# Nanobody substitutions at a strand-and-loop site on Bordetella Blc

The target is Blc, an outer membrane lipoprotein from Bordetella.

Target sequence: MPRHFVCTLLAALGLAGLAHAAPPPKAVAIDPQRYAGKWYEIARLPTPLQRRCVGDVTVEYTVAPQSALHIDNRCRTKHGDVAAMSGLAVPREQAAGAQYRAEFLQPTPDYWIIGLDSEYRWAVVGSPDRKTLWILSRTPQLPASLLEQARQAARAQGYRLDELRYTPQR

Starting nanobody (VHH) sequence: QVQLVESGGGLVQPGGSLRLSCAASGFTISTKFMIWVRQAPGKGPEWIAYIYGDINFIRDDSTKGRFTISRDNAKNTLYLQMTSLKPEDTALYYCARRKRRQRNKFYRGPGTQVTVSS

Modelled complex:
Amino acid sequence: MPRHFVCTLLAALGLAGLAHAAPPPKAVAIDPQRYAGKWYEIARLPTPLQRRCVGDVTVEYTVAPQSALHIDNRCRTKHGDVAAMSGLAVPREQAAGAQYRAEFLQPTPDYWIIGLDSEYRWAVVGSPDRKTLWILSRTPQLPASLLEQARQAARAQGYRLDELRYTPQR
Amino acid sequence: QVQLVESGGGLVQPGGSLRLSCAASGFTISTKFMIWVRQAPGKGPEWIAYIYGDINFIRDDSTKGRFTISRDNAKNTLYLQMTSLKPEDTALYYCARRKRRQRNKFYRGPGTQVTVSS
């Protein structure tokens, strides 16, 4: 084959390398006993899963066997009643950090804990494709400096926050 | 091929007990996330319990402490034991399994009616 075809192939490889997607986010290690309990949603990327929710979004985690977490999601609807959705976070086998497959009645993205405060005051949960994200807090309002830490943790993992929505909490 | 058949419902007085069964065929129930759902007249479906391997959960509001979910792997059968039944427990009860994670479709049975009445 002429040398011109070899040069063309090398250029194509160079362009393919430049177009390579960023690596997936990294899930962090957690202590499930310490992570368990009630969390308030402070912010989220928009998701069809919460179309009915107007505020007071909470999640409660309870430790289950084999390092799984029972999930109890609740929110206030526009009619003033509480919608609830329960499911199970199942750890991925041989995963580094807290990578979960979600088992719910509704189709649900996998979610990983991609940021966690050293004192468990906030957590950032996101899908591996970076299309969904939640900022969670132990308190219904998160102080501005801690919120900025959570936002920076999400950005450091490659999540775009342009469409981040802040969740009303009473 | 996949089938779920519920049984064990009926008419019972308040305070009574029932054990519902969900016999599965065409798959091994111990390998799947299995749920019990109830639907009261005029209401949407309510997810009340799930089981996956050795993990189970009962929704805590009105049913916790009164209902128990279990499985017999040899019979490929899921159970819901109900005690201290109340009129608000009146519903069609069925077991379910999602066909695929990304789709809102289910394998379910026809259900078994539970009626709690004085």

The site on Blc spans strands carrying H70, D72, S86, L88, R101 and E103, together with a loop running from F104 to D110. Both chains are numbered sequentially, without an antibody numbering scheme.

Every structure and binding outcome described here is computed rather than measured. Each design makes a substitution in the parent sequence, meaning the best-ranked binder so far, and is compared with that parent.

## 1. R101N

In the binder's CDR3, R101 lies against the target's own R101 and forms a salt bridge with target D110. Is R101N favourable or unfavourable for binding?

Prediction: Unfavourable, so the parent sequence stays. The variant cannot be placed reliably on Blc. Asparagine is short and neutral, so losing the salt bridge is a plausible cause.

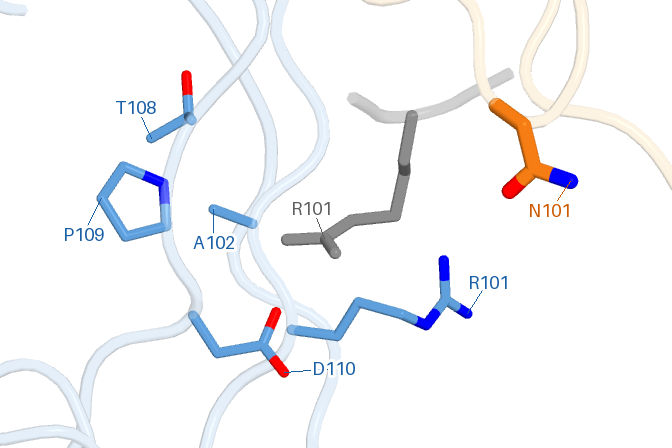
R101N overlaid on the parent's pose, with the old side chain gray, the new one orange and target residues, including R101, T108 and D110, blue. Each close-up shows one of several predicted models, with close polar atoms joined by dashes; the discussion ignores those that don't recur across predictions.

## 2. Y50F

Y50 in CDR2 rests on target H70, G87 and L88, hydrogen bonding to H70 and the G87 backbone. How would Y50F change the binder's engagement with the target?

Prediction: It weakens engagement, and tyrosine is kept. No dependable bound arrangement emerges. Phenylalanine lacks only the hydroxyl, which suggests that this group's hydrogen bonds help seat the binder.

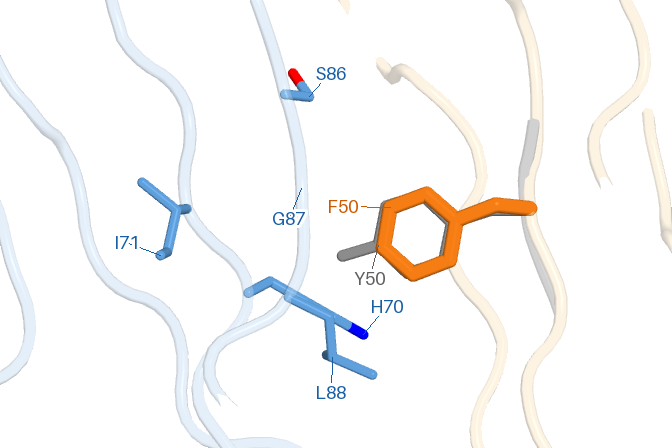
Y50F beside target H70, S86, G87 and L88.

## 3. R98Y

R98 in CDR3 hydrogen bonds to the backbone of target F104, L105 and Q106, and lies along L105, Q106 and P107. How does R98Y alter the way the binder recognises the target?

Prediction: Recognition worsens, and the substitution is dropped. The variant's position is uncertain, but tyrosine probably cannot reproduce the way arginine donates hydrogen bonds to the loop backbone.

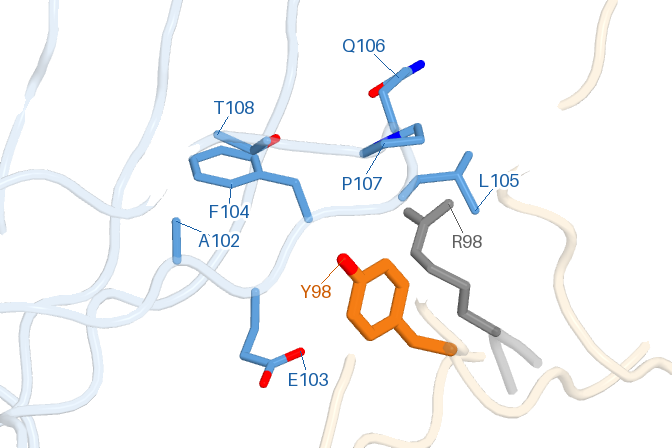
R98Y overlaid on the parent's pose, alongside target A102 through T108.

## 4. R98E

Suppose R98E were introduced, replacing the same loop-contacting arginine with glutamate. What would happen to binding?

Prediction: It would probably weaken greatly, so R98 stays. No trustworthy model of the complex results. A carboxylate cannot donate hydrogen bonds, and its negative charge may be repelled by the loop's backbone carbonyls and nearby target E103.

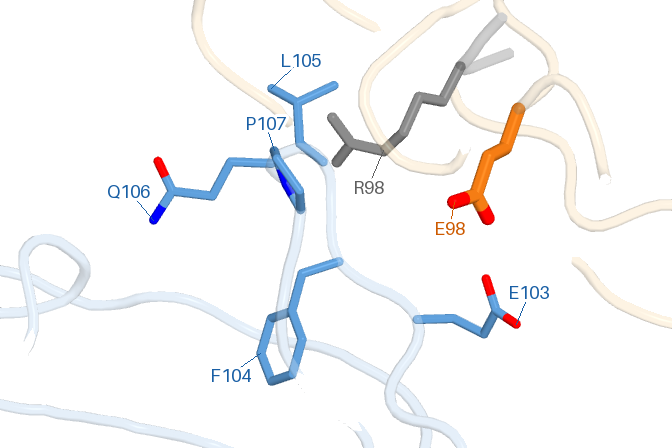
R98E with target E103 through P107.

## 5. F106L

F106 in the binder's CDR3 sits against target L105. Is the F106L variant worse at binding than the parent sequence?

Prediction: No, it is better, and it becomes the parent. L106 still meets target L105. Binder F33 gains contact with target F104 and binder Y50 with target S86, while binder W47 loses L105 and binder R59 approaches the like-charged target R74. The smaller hydrophobic side chain may let the surrounding interface settle more comfortably.

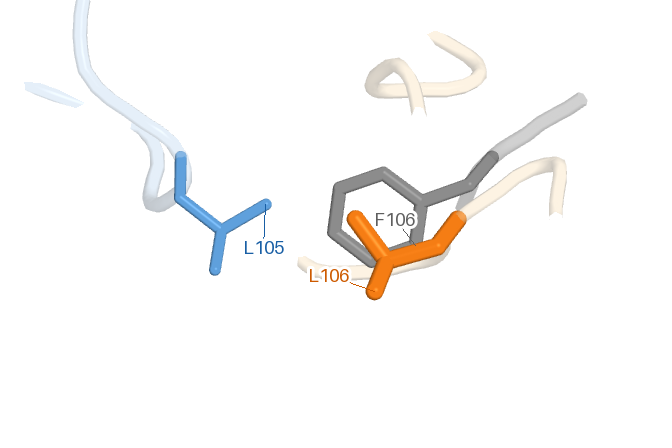
F106L next to target L105.

## 6. Q102S

Q102 in CDR3 only grazes target P107. Does Q102S strengthen or weaken the complex?

Prediction: It does neither appreciably, and the parent is retained. Serine is just as marginal a neighbour of P107, and binder Y50 loses its contact with target S86. The glutamine side chain seems to contribute little.

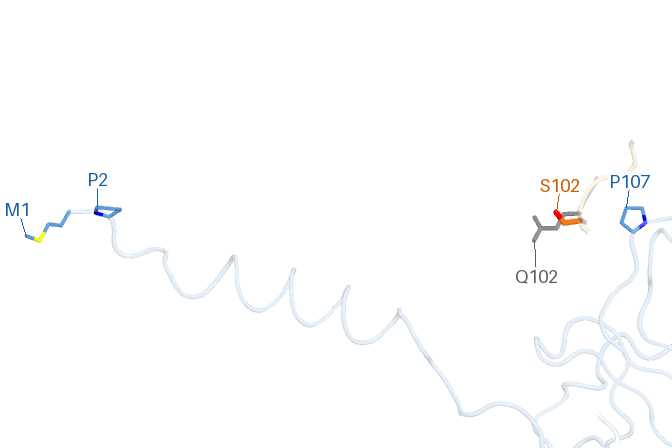
Q102S with target M1, P2 and P107.

## 7. R103G

The next CDR3 residue, R103, also makes only glancing contact with target P107. Is R103G favourable or unfavourable for binding?

Prediction: Neither; it looks neutral and is not carried forward. Glycine still skims P107, and other contacts are unchanged. Removing a whole charged side chain with so little effect suggests that this position is peripheral.

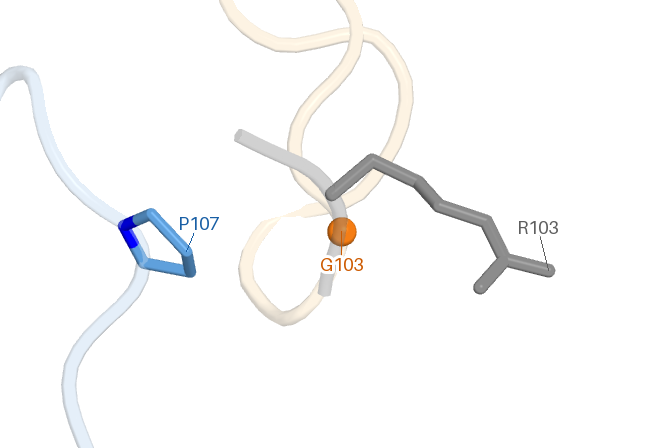
R103G near target P107.

## 8. F57L

F57 in CDR2 leans on target H70. How would F57L change engagement with the target?

Prediction: It strengthens engagement and joins F106L in the parent sequence. Leucine keeps the H70 contact, so an aromatic ring appears unnecessary. Binder R59 is no longer close to target R74, and binder R98 loses its hydrogen bond to the target Q106 backbone. Reduced charge repulsion could help, though these mixed changes do not clearly explain the gain.

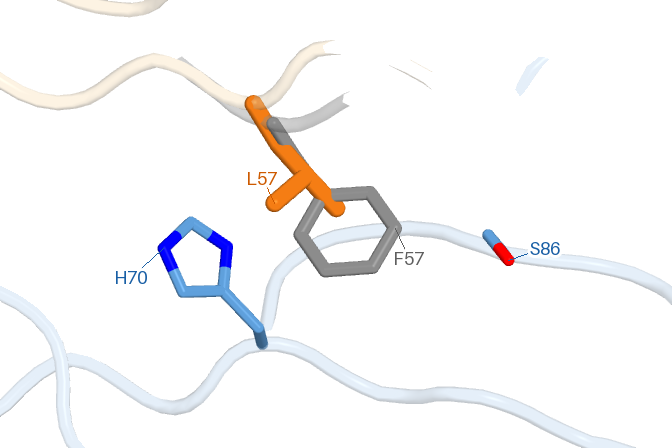
F57L beside target H70 and S86.

## 9. L57R

Binder L57 now supplies the contact with target H70. How does L57R alter recognition of the target?

Prediction: Recognition improves, and R57 is carried forward. Arginine maintains the packing against H70 and adds a salt bridge with target D72. Its long hydrocarbon stem probably does leucine's job while its positive tip reaches the acid further along the strand.

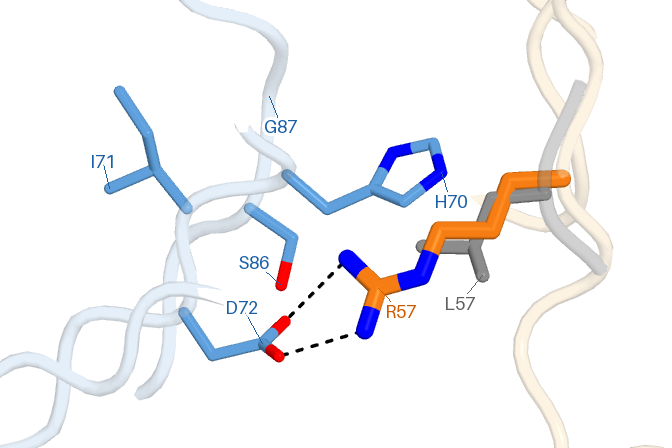
L57R with target H70, D72 and S86.

## 10. F33L

F33 in CDR1 touches target L88, E103 and F104, where the strands meet the loop. Suppose F33L were introduced: what would happen to binding?

Prediction: It would likely weaken sharply, so F33 remains. Leucine reaches only E103. Binder V37 loses target L105, binder R98 loses its hydrogen bond to the L105 backbone, and binder R101 loses target E103. The broad phenyl ring may tie the strand and loop contacts together in a way leucine cannot.

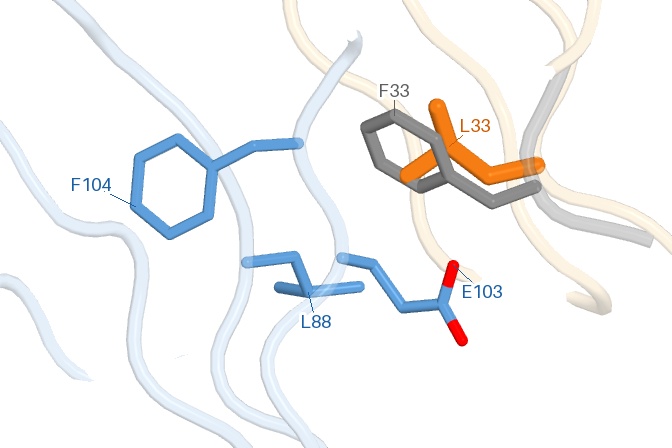
F33L among target L88, E103 and F104.

## 11. R98F

In the current parent, binder R98 hydrogen bonds to the target L105 backbone and lies along L105, Q106 and P107. Is the R98F variant worse at binding than this parent?

Prediction: Yes, far worse, and it is set aside. Its placement is too uncertain to assign contacts. Phenylalanine offers packing surface but no charge or side-chain hydrogen bond donor, which this loop appears to need.

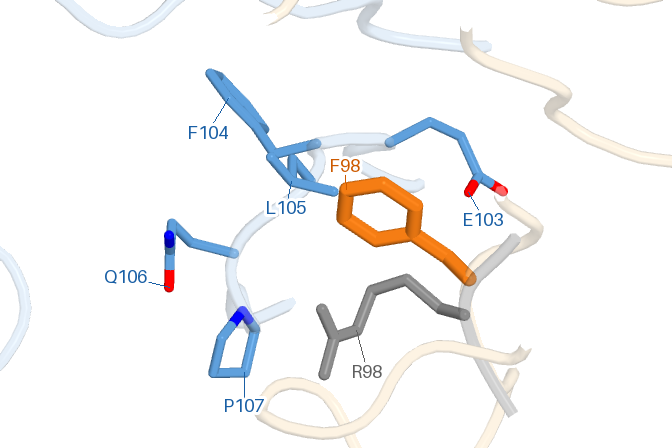
R98F superimposed on the parent's pose, with target E103 through P107.

## 12. R59F

R59 in CDR2 just brushes target A84. Does R59F strengthen or weaken the complex?

Prediction: It weakens the complex greatly, and R59 is kept. F59 packs against target S86, binder W47 regains target L105, and binder R98 hydrogen bonds to the target F104 backbone. However, binder F33, V37 and R101 lose their contacts with target F104, L105 and E103, respectively. The new ring may shift the binder away from more valuable packing, so a lightly contacting position is not necessarily free to change.

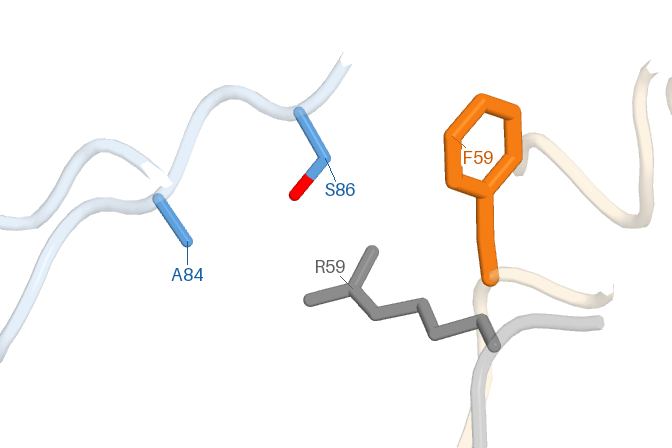
R59F beside target A84 and S86.

## 13. L106W

L106 in CDR3 rests against target L105. Is L106W favourable or unfavourable for binding?

Prediction: Unfavourable, so leucine stays. Tryptophan still touches target L105, and binder R98 gains a hydrogen bond to the target F104 backbone. Yet binder V37 and R98 stop packing against L105, and binder F33 loses F104. Since leucine also outranks phenylalanine here, bulky rings probably crowd the space around L105.

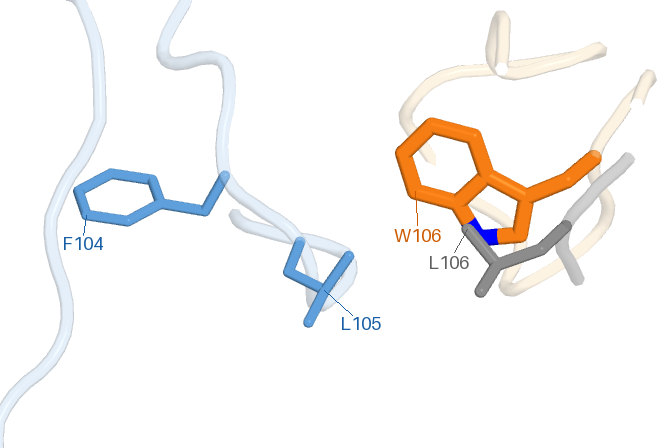
L106W with target F104 and L105.

## 14. F33M

Binder F33 spans target L88, E103 and F104. How would F33M change engagement with the target?

Prediction: It weakens engagement severely, and the parent stands. Methionine retains only the E103 contact, and binder V37 parts from target L105. The resemblance to F33L suggests that hydrophobicity alone is insufficient and that the ring's flat shape matters.

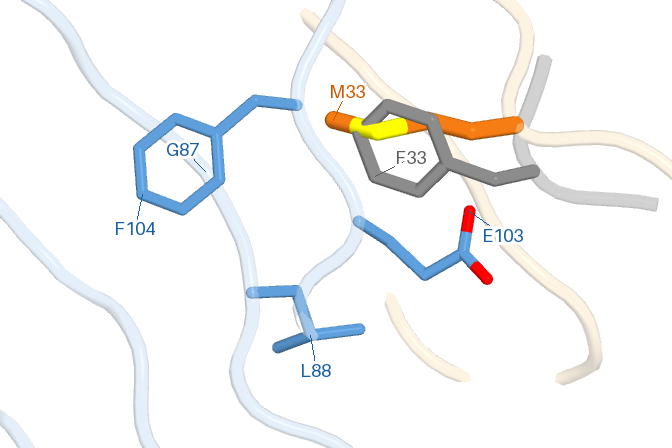
F33M near target G87, L88, E103 and F104.

## 15. R98Y

Binder R98 follows target L105 through P107 and hydrogen bonds to the L105 backbone. How does R98Y alter recognition now that the parent carries R57 and L106?

Prediction: Recognition becomes much worse, and arginine is retained. Once again the variant has no reliable placement. The substitutions elsewhere apparently do not make up for losing arginine's hold on the loop.

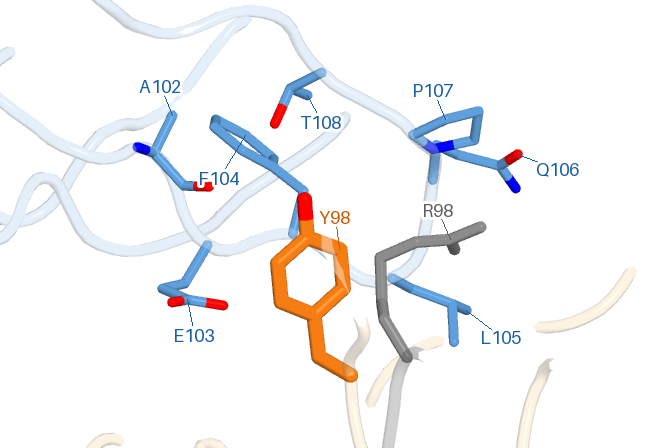
R98Y laid onto the current parent's pose, beside target A102 through T108.

## 16. R98W

Suppose R98W were introduced, putting tryptophan where the binder's arginine meets target L105, Q106 and P107. What would happen to binding?

Prediction: It would probably fall steeply, so the parent is unchanged. The bound geometry is unresolved. Tryptophan can donate a hydrogen bond, but its rigid, neutral ring system seems no better a stand-in for flexible, positive arginine than the other aromatics.

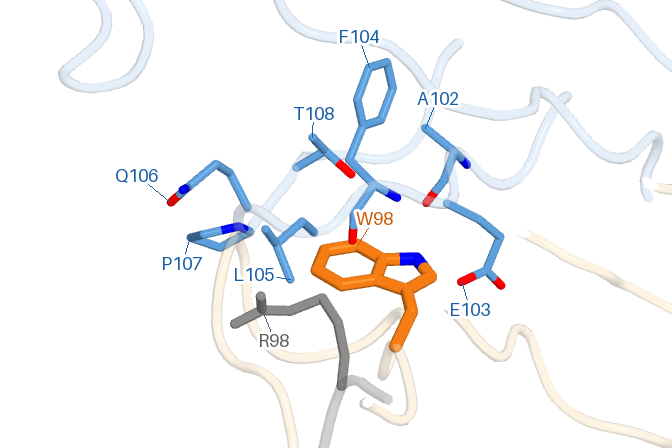
R98W overlaid on the parent's pose, with target A102 through T108.

## 17. R101W

Binder R101 touches target E103 and the like-charged target R101, forms a salt bridge with D110, and shares a backbone-to-backbone hydrogen bond with T108. Is the R101W variant worse at binding than the parent sequence?

Prediction: Yes, it is worse, and it is not adopted. Tryptophan trades those interactions for packing against target P107, and binder V37 loses target L105. As with asparagine, the missing charge pairing with D110 is a likely contributor.

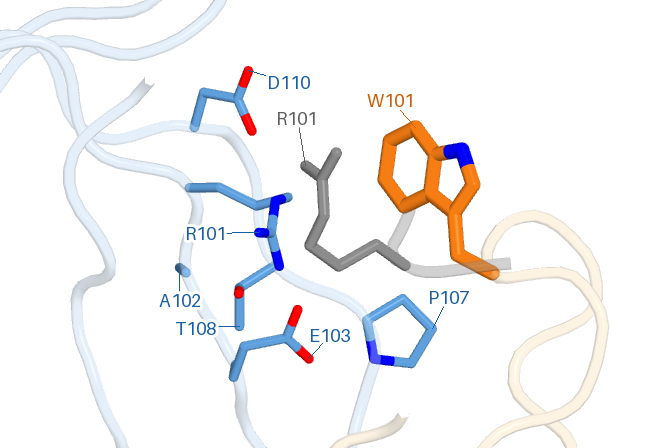
Binder R101W with target R101, E103, P107, T108 and D110.

## What does this target want from a binder?

The best overall is design 9, which carries F57R/F106L and is predicted to bind far better than the starting nanobody, with a confidently modelled interface.

Final sequence: QVQLVESGGGLVQPGGSLRLSCAASGFTISTKFMIWVRQAPGKGPEWIAYIYGDINRIRDDSTKGRFTISRDNAKNTLYLQMTSLKPEDTALYYCARRKRRQRNKLYRGPGTQVTVSS

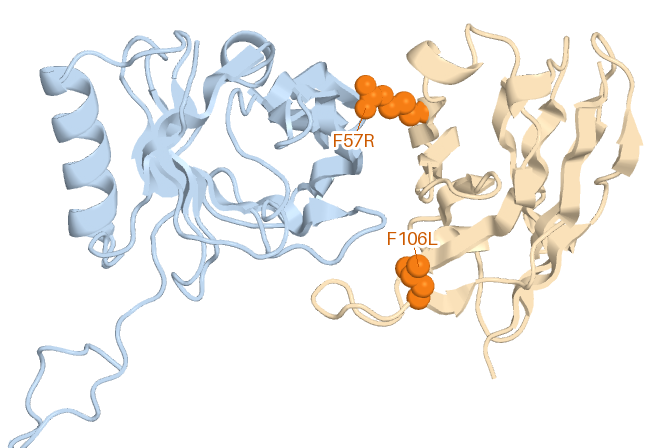
The whole final complex, with Blc pale blue, the binder pale orange and the F57R/F106L side chains as orange spheres.

On the target's strands, the predictions favour tyrosine at binder position 50, hydrogen bonding to H70 and the G87 backbone, and arginine at 57, covering H70 while pairing with D72. Phenylalanine is preferred at binder position 33, bridging target L88, E103 and F104. Binder W47, Y52 and I55 also contact the strands, but no alternatives are tested there.

Along the target's loop, the predictions favour arginine at binder position 98 for backbone hydrogen bonding and at 101 for the salt bridge with D110. Leucine is the best of the residues tried at binder position 106, where it joins binder I35 and V37 around target L105. Binder positions 102 and 103 look tolerant, though each is tested with only one smaller residue.

The predictions argue against aromatics or glutamate at binder position 98, leucine or methionine at 33, and phenylalanine at 59. They also disfavour removing the hydroxyl at 50, putting asparagine or tryptophan at 101, and placing bulky rings at 106. Overall, they favour compact hydrophobic packing around target L105, with arginines placed to reach the loop backbone and the acidic residues D72 and D110.